# Substitutions in a minibinder against ribosome-binding factor A

The target is ribosome-binding factor A from Pseudomonadota.

Target sequence: MKRPVKRAFPRARRIEAAIRDSVASMVLKGELKDPRLKQIVISGVEVSRDLQVATIYFIVLGERDQGVLAEQRKALGHAAGYIQRRLAHELELRRAPELRFLVDESFEQGSRIDELLRNL

Starting binder: QESLRLIKKILALMVAIAIRHKLTADEFKKLYQNFVKKYEPEFSEEDLKKMKKAFKKIKEYLFQ

Here is the predicted structure of the unmutated complex.
Amino acid sequence: MKRPVKRAFPRARRIEAAIRDSVASMVLKGELKDPRLKQIVISGVEVSRDLQVATIYFIVLGERDQGVLAEQRKALGHAAGYIQRRLAHELELRRAPELRFLVDESFEQGSRIDELLRNL
Amino acid sequence: QESLRLIKKILALMVAIAIRHKLTADEFKKLYQNFVKKYEPEFSEEDLKKMKKAFKKIKEYLFQ
């Protein structure tokens, strides 16, 4: 039921959610102009204990292709400086974390979800 | 249509969050309600109806 330690929301979890929501909004609203990023969705964020590194997980809508994923990771890397500056400003961080981008391997159902949404 | 693409992305984001964090059906519904509240000014009534219909299909798929 309850954990043996104090019942409080971790600071890291709040920061992770804030970063996820900010970056997801940038992607959802088309604020990252690279055309390689049109089909990605930000799924999660993990920050290091000292808040120096943020790992941003993403998925790709539609068919999964390793060459396309490599290009999308490259495009996110090129946008990293812009994303960092936006995060530092929006979240009033002393220093924006270094950004790393990984494909979300826990999301294996992307093609099936795309199928369910095809007829919208 | 640009609004339909946004709906697809929002629903995909919700599913990704649900899978990554192993959300319950109730938590998934709450997440959906939060996204609807955040983005509803950008959608027509027809788009919101389509989004709700798609949400129900996805919820059924995820939580049987």
């Amino acid at each position: 039921m309850k954990r043996p330690v104090k019942r409080a929301f971790p600071r890291a979890r709040r920061i992770e959610a804030a970063i996820r929501d900010s970056v997801a909004s940038m992607v959802l609203k088309g604020e990252l102009k690279d055309p390689r990023l049109k089909q990605i969705v930000i799924s999660g964020v993990e920050v290091s204990r000292d808040l120096q590194v943020a790992t941003i997980y993403f998925i790709v809508l539609g068919e999964r292709d390793q060459g396309v994923l490599a290009e999308q990771r490259k495009a996110l890397g090129h946008a990293a400086g812009y994303i960092q500056r936006r995060l530092a400003h929006e979240l009033e961080l002393r220093r924006a974390p270094e950004l790393r981008f990984l494909v979300d391997e826990s999301f294996e159902q992307g093609s099936r979800i795309d199928e369910l949404l095809r007829n919208l | 249509q640009e609004s339909l693409r946004l709906i697809k992305k929002i629903l995909a984001l919700m599913v990704a969050i649900a899978i990554r964090h192993k959300l319950t059906a109730d938590e998934f519904k709450k997440l959906y309600q939060n996204f609807v509240k955040k983005y509803e000014p950008e959608f027509s009534e027809e788009d919101l109806k389509k989004m709700k219909k798609a949400f129900k299909k996805i919820k059924e798929y995820l939580f049987q």

All structures and binding effects described here are computed predictions, and none has been measured.

## Step 1. L13T

Binder L13, in helix 1, packs against target A24 and V41. Judged against the starting design, the L13T variant's predicted hold on the target is far firmer, and it becomes the incumbent. T13 only grazes target A24, L28, V41 and I42. Elsewhere, binder I17 gains target S43 and binder Y39 gains target L28 and K29, while binder L6, V15 and I58 lose contacts. A smaller side chain may let the helix settle better.

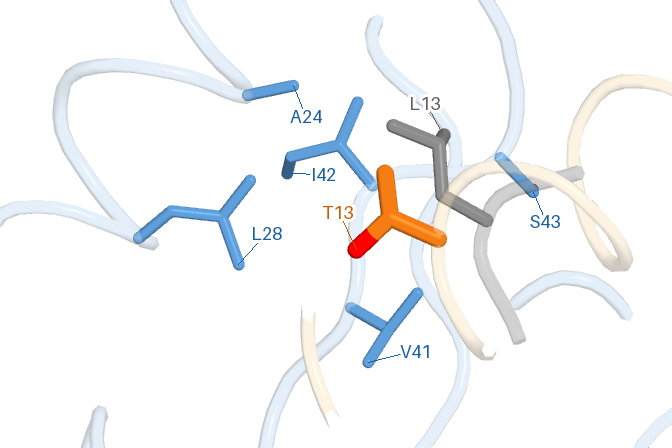
L13T near target A24, L28, V41 and I42, with the old side chain gray, the new one orange and target residues blue. Throughout, dashed lines are the polar contacts of just the one model drawn; a bond that most other predictions lack is treated as absent in the text.

## Step 2. A54K

Binder A54, in helix 3, rests on target L120. Scoring places A54K level with the incumbent in predicted binding, and it is not kept. Lysine only brushes L120, suggesting that this peripheral contact contributes little.

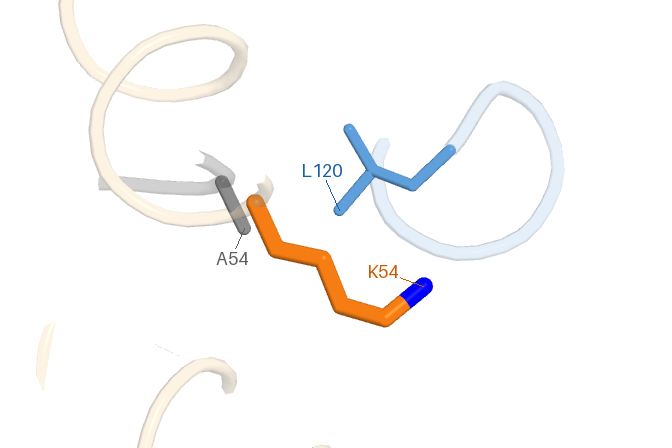
A54K beside target L120.

## Step 3. K38E

Binder K38, in helix 2, lightly touches target D21 and S25. Introduced into the incumbent, K38E produces no net change in predicted binding and is set aside. Glutamate hydrogen-bonds to target S25 and forms a salt bridge with target K29. The cost of shedding water may offset these bonds.

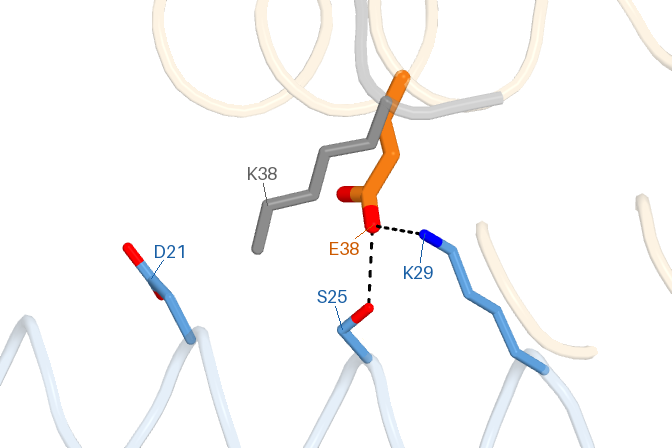
K38E with target D21, S25 and K29.

## Step 4. I19R

Binder I19, in helix 1, lies against target Q109. The prediction marks I19R as strongly affinity-reducing, and isoleucine stays. No reliable complex emerges, so the cause is uncertain. A long, positive side chain may be unwelcome near target R112.

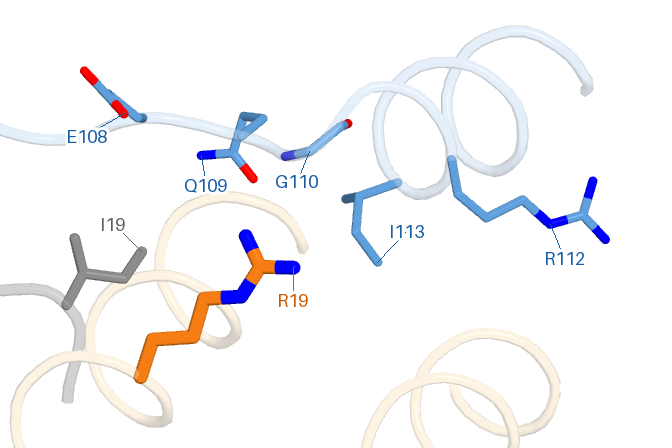
I19R near target Q109, R112 and I113.

## Step 5. A16N

Binder A16, in helix 1, sits against target strand residues S43 and I59. Carrying A16N, the binder is predicted to bind far worse than the incumbent, which stands. The variant cannot be placed with confidence. Asparagine may crowd a close fit and bury an amide without partners.

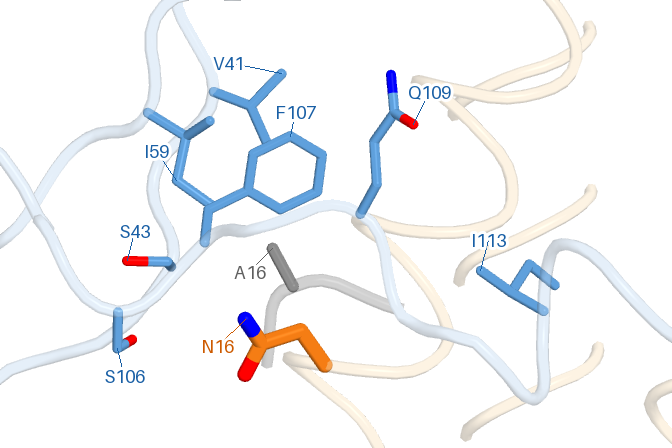
A16N with target S43, I59 and F107.

## Step 6. A12E

Binder A12, in helix 1, contacts target L61. All told, the A12E variant is expected to bind much more weakly and is discarded. Its binding geometry is unresolved, but placing a carboxylate in hydrophobic surroundings is probably costly.

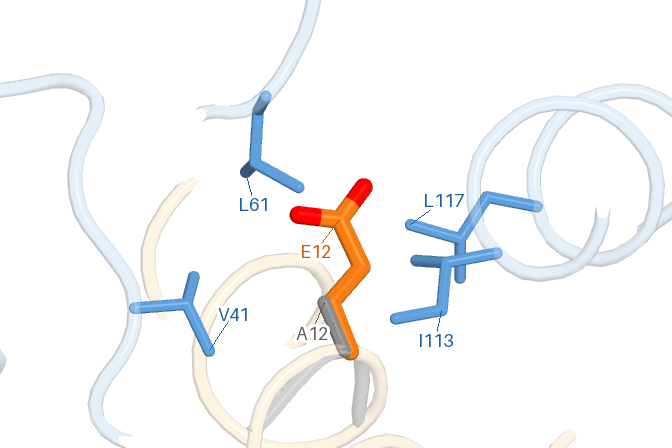
A12E, overlaid on the earlier design's pose, with target V41, L61, I113 and L117.

## Step 7. T13N

Binder T13 makes glancing contact with target A24, L28, V41 and I42. Judged against the incumbent, the T13N variant's modelled hold is neither firmer nor looser, so threonine remains. Asparagine packs against target L28 and V41 and hydrogen-bonds to the I42 backbone. Either compact polar residue appears to suit this site better than leucine.

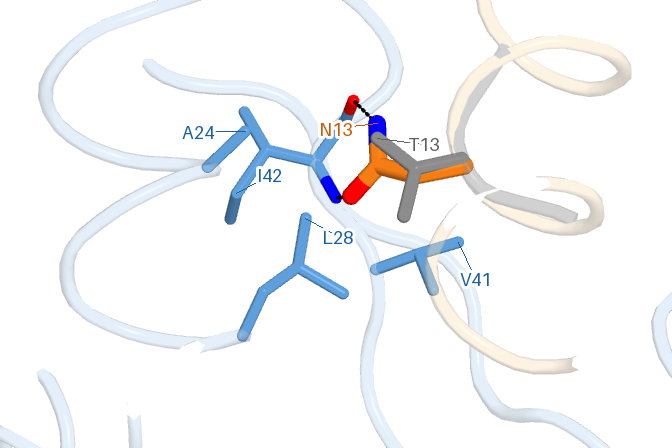
T13N with target A24, L28, V41 and I42.

## Step 8. K9R

Binder K9, in helix 1, touches target L28 and V41 and hydrogen-bonds to the backbone of target K38. Scoring puts K9R on a par with the incumbent in predicted binding, and it is not adopted. Arginine keeps the L28 contact and bonds to the backbones of target V27 and K38. Such bonds probably count for little here.

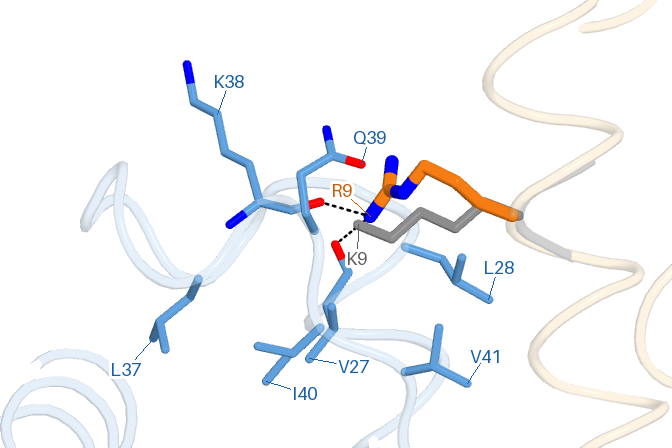
K9R with target V27, L28, K38 and V41.

## Step 9. L62D

Binder L62, near the end of helix 3, just reaches target R112. Introduced into the incumbent, L62D leaves computed binding essentially unchanged and is dropped. D62 hydrogen-bonds to R112 through its backbone, and binder I19 and Y61 also contact R112. No salt bridge appears, which may explain why the complementary charge adds nothing.

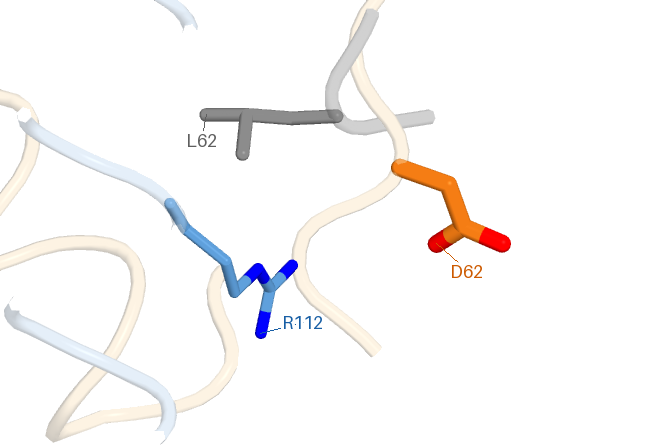
L62D beside target R112.

## Step 10. L6F

Binder L6, early in helix 1, skims target L28. The prediction marks L6F as affinity-neutral, and leucine is retained. The ring packs more fully against L28, but perhaps too near the rim to matter.

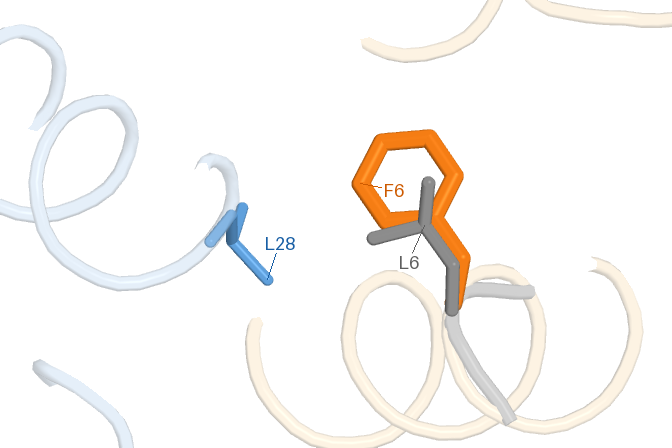
L6F beside target L28.

## Step 11. E42D

Binder E42, in helix 2, has no persistent target contact. Carrying E42D, the binder is predicted to bind like the incumbent, which stays in place. Aspartate likewise makes no lasting contact, so shortening the side chain while keeping its charge presumably changes little.

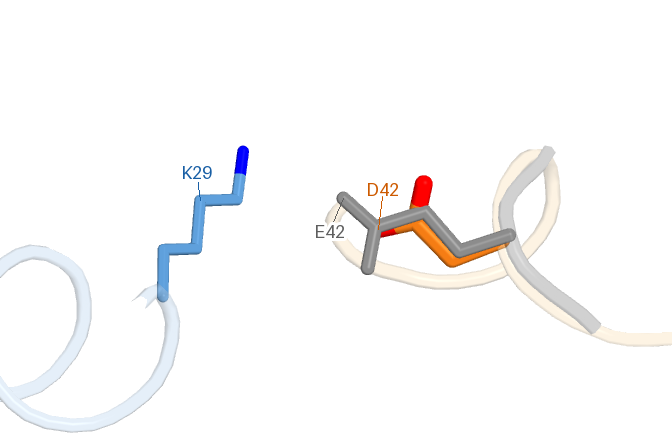
E42D with target K29.

## Step 12. Y39T

Binder Y39, in helix 2, lies across target L28 and K29. All told, the Y39T variant is predicted to bind more strongly and becomes the incumbent. Threonine barely reaches K29, but binder A16 gains target F107, and binder H21 meets target R20 and hydrogen-bonds to the target V45 backbone. Removing the ring may allow helix 1 to seat more closely.

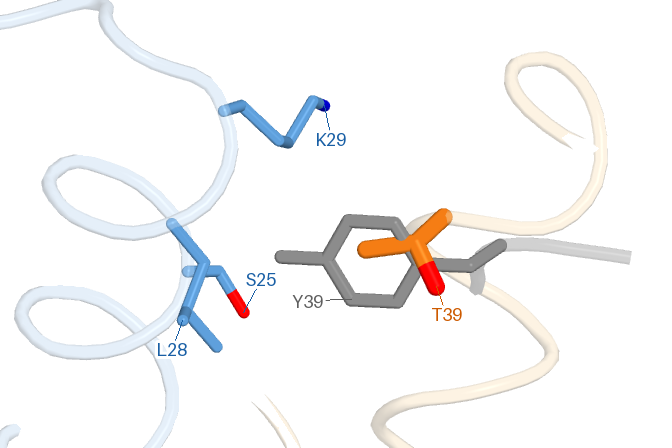
Y39T with target S25, L28 and K29.

## Step 13. F35Y

Binder F35, in helix 2, packs against target D21 and A24. Judged against the incumbent, the F35Y variant's predicted hold is looser, and phenylalanine stays. Tyrosine hydrogen-bonds to target D21 and reaches target L28. However, binder A16 loses target F107, and binder H21 loses its packing with target R20 and G44. Accommodating the hydroxyl may shift helix 1 unfavorably.

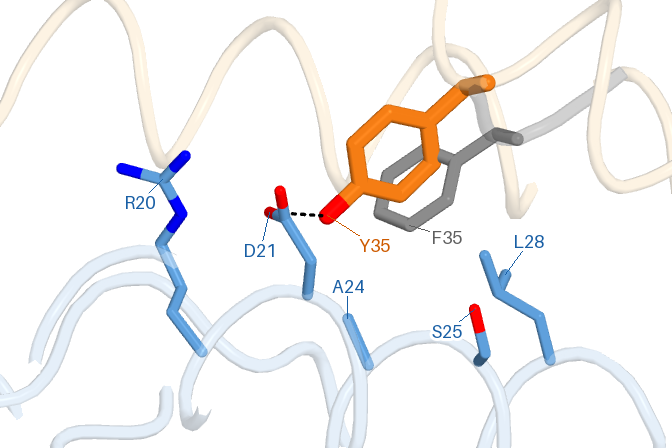
F35Y with target D21, A24 and L28.

## Step 14. I17T

Binder I17, in helix 1, spans target R20 and S43. Scoring places I17T far below the incumbent in predicted binding, and it is rejected. Threonine keeps R20 but loses S43, and binder A16, R20 and H21 also lose packing. Isoleucine's nonpolar bulk probably fills the space between the target's helix and strand, steadying nearby contacts.

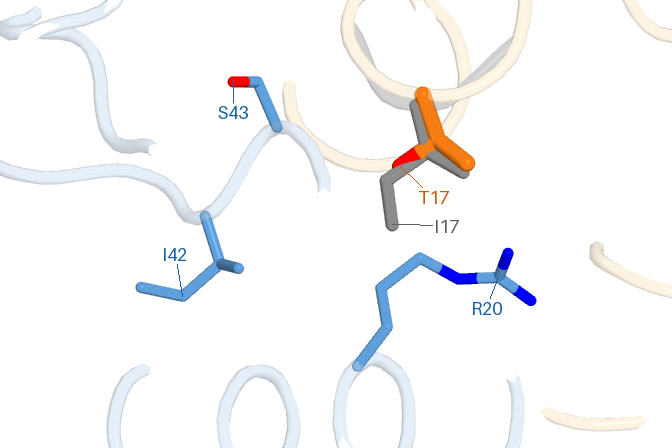
I17T with target R20, I42 and S43.

## Step 15. K9L

Binder K9 touches target L28 and bonds to the target K38 backbone. Introduced into the incumbent, K9L produces no net change in modelled binding and is not carried forward. Leucine gives up the hydrogen bond and packs against target L28 and Q39. Since lysine, arginine and leucine fare alike, an aliphatic stretch beside L28 may be sufficient.

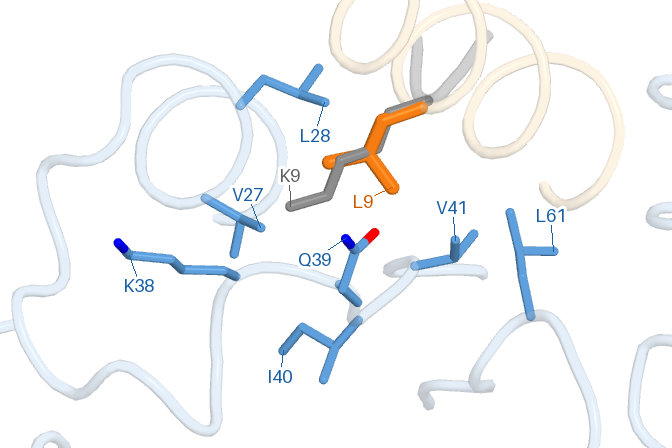
K9L with target L28, K38 and Q39.

## Step 16. A12L

Binder A12 rests against target L61. The prediction marks A12L as affinity-enhancing, and the variant becomes the incumbent. Leucine reaches target I59, F107 and Q109, and binder K8 gains packing and a hydrogen bond with target L117, although a few contacts elsewhere lapse. Together with A12E, this suggests a site with room for a larger side chain, provided it is nonpolar.

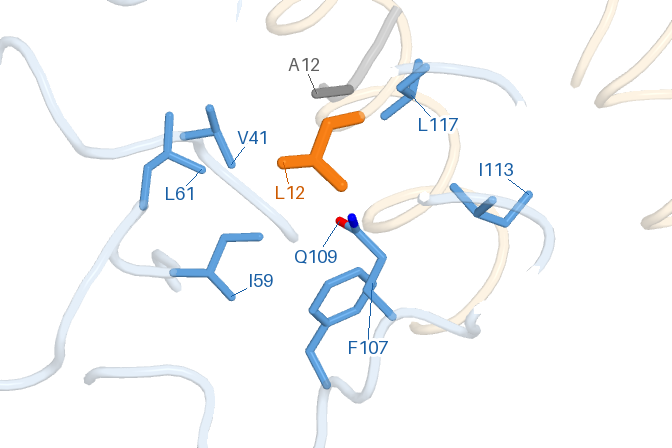
A12L with target I59, L61, F107 and Q109.

## Step 17. K38E

Binder K38 now grazes target S25 and K29. Carrying K38E, the binder is predicted to bind much like the incumbent, and lysine is kept. The salt bridge with target K29 forms again, while binder K8 loses its bond to the target L117 backbone. As in step 3, the ion pair brings no evident benefit, possibly because it is exposed to water.

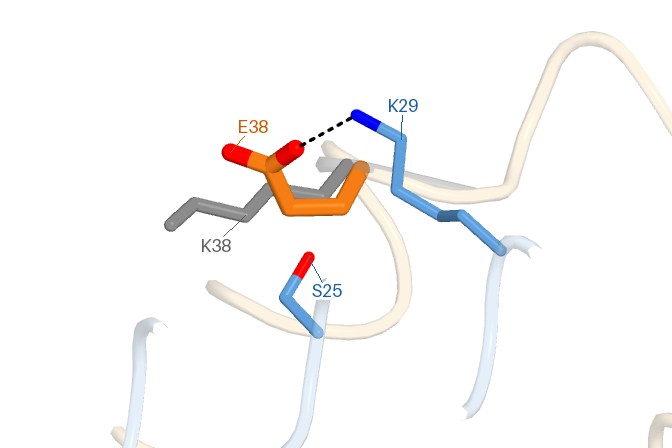
K38E with target S25 and K29.

## What the predictions favor

The best design is A12L+L13T+Y39T, which has a confidently modelled interface and is predicted to bind far better than the starting design.

Final binder: QESLRLIKKILLTMVAIAIRHKLTADEFKKLYQNFVKKTEPEFSEEDLKKMKKAFKKIKEYLFQ

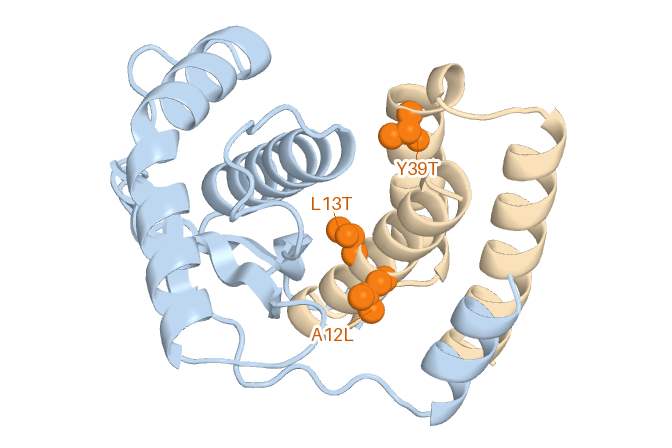
The final complex, with the target pale blue, the binder pale orange and side chains that differ from the start as orange spheres.

Helix 1 carries most of the interface. The predictions favor leucine at binder position 12, against target I59 and F107, and a compact polar residue at 13. They favor keeping alanine at 16, close to target S43, and isoleucine at 17 and 19. In helix 2, they prefer phenylalanine at 35, against target A24 and L28, and threonine over tyrosine at 39.

Binder R20 forms salt bridges with target E46 and D104, and binder L11, I58 and Y61 cover the target's C-terminal helix, but no substitution tests these positions.

The predictions argue against charge at binder positions 12 and 19, as seen with glutamate and arginine respectively, and against asparagine at 16, threonine at 17 and tyrosine at 35. New contacts at positions 6, 9, 38 and 62 bring no computed gain. This target appears to reward a closely fitted, largely nonpolar helix face more than added bonds around its edge.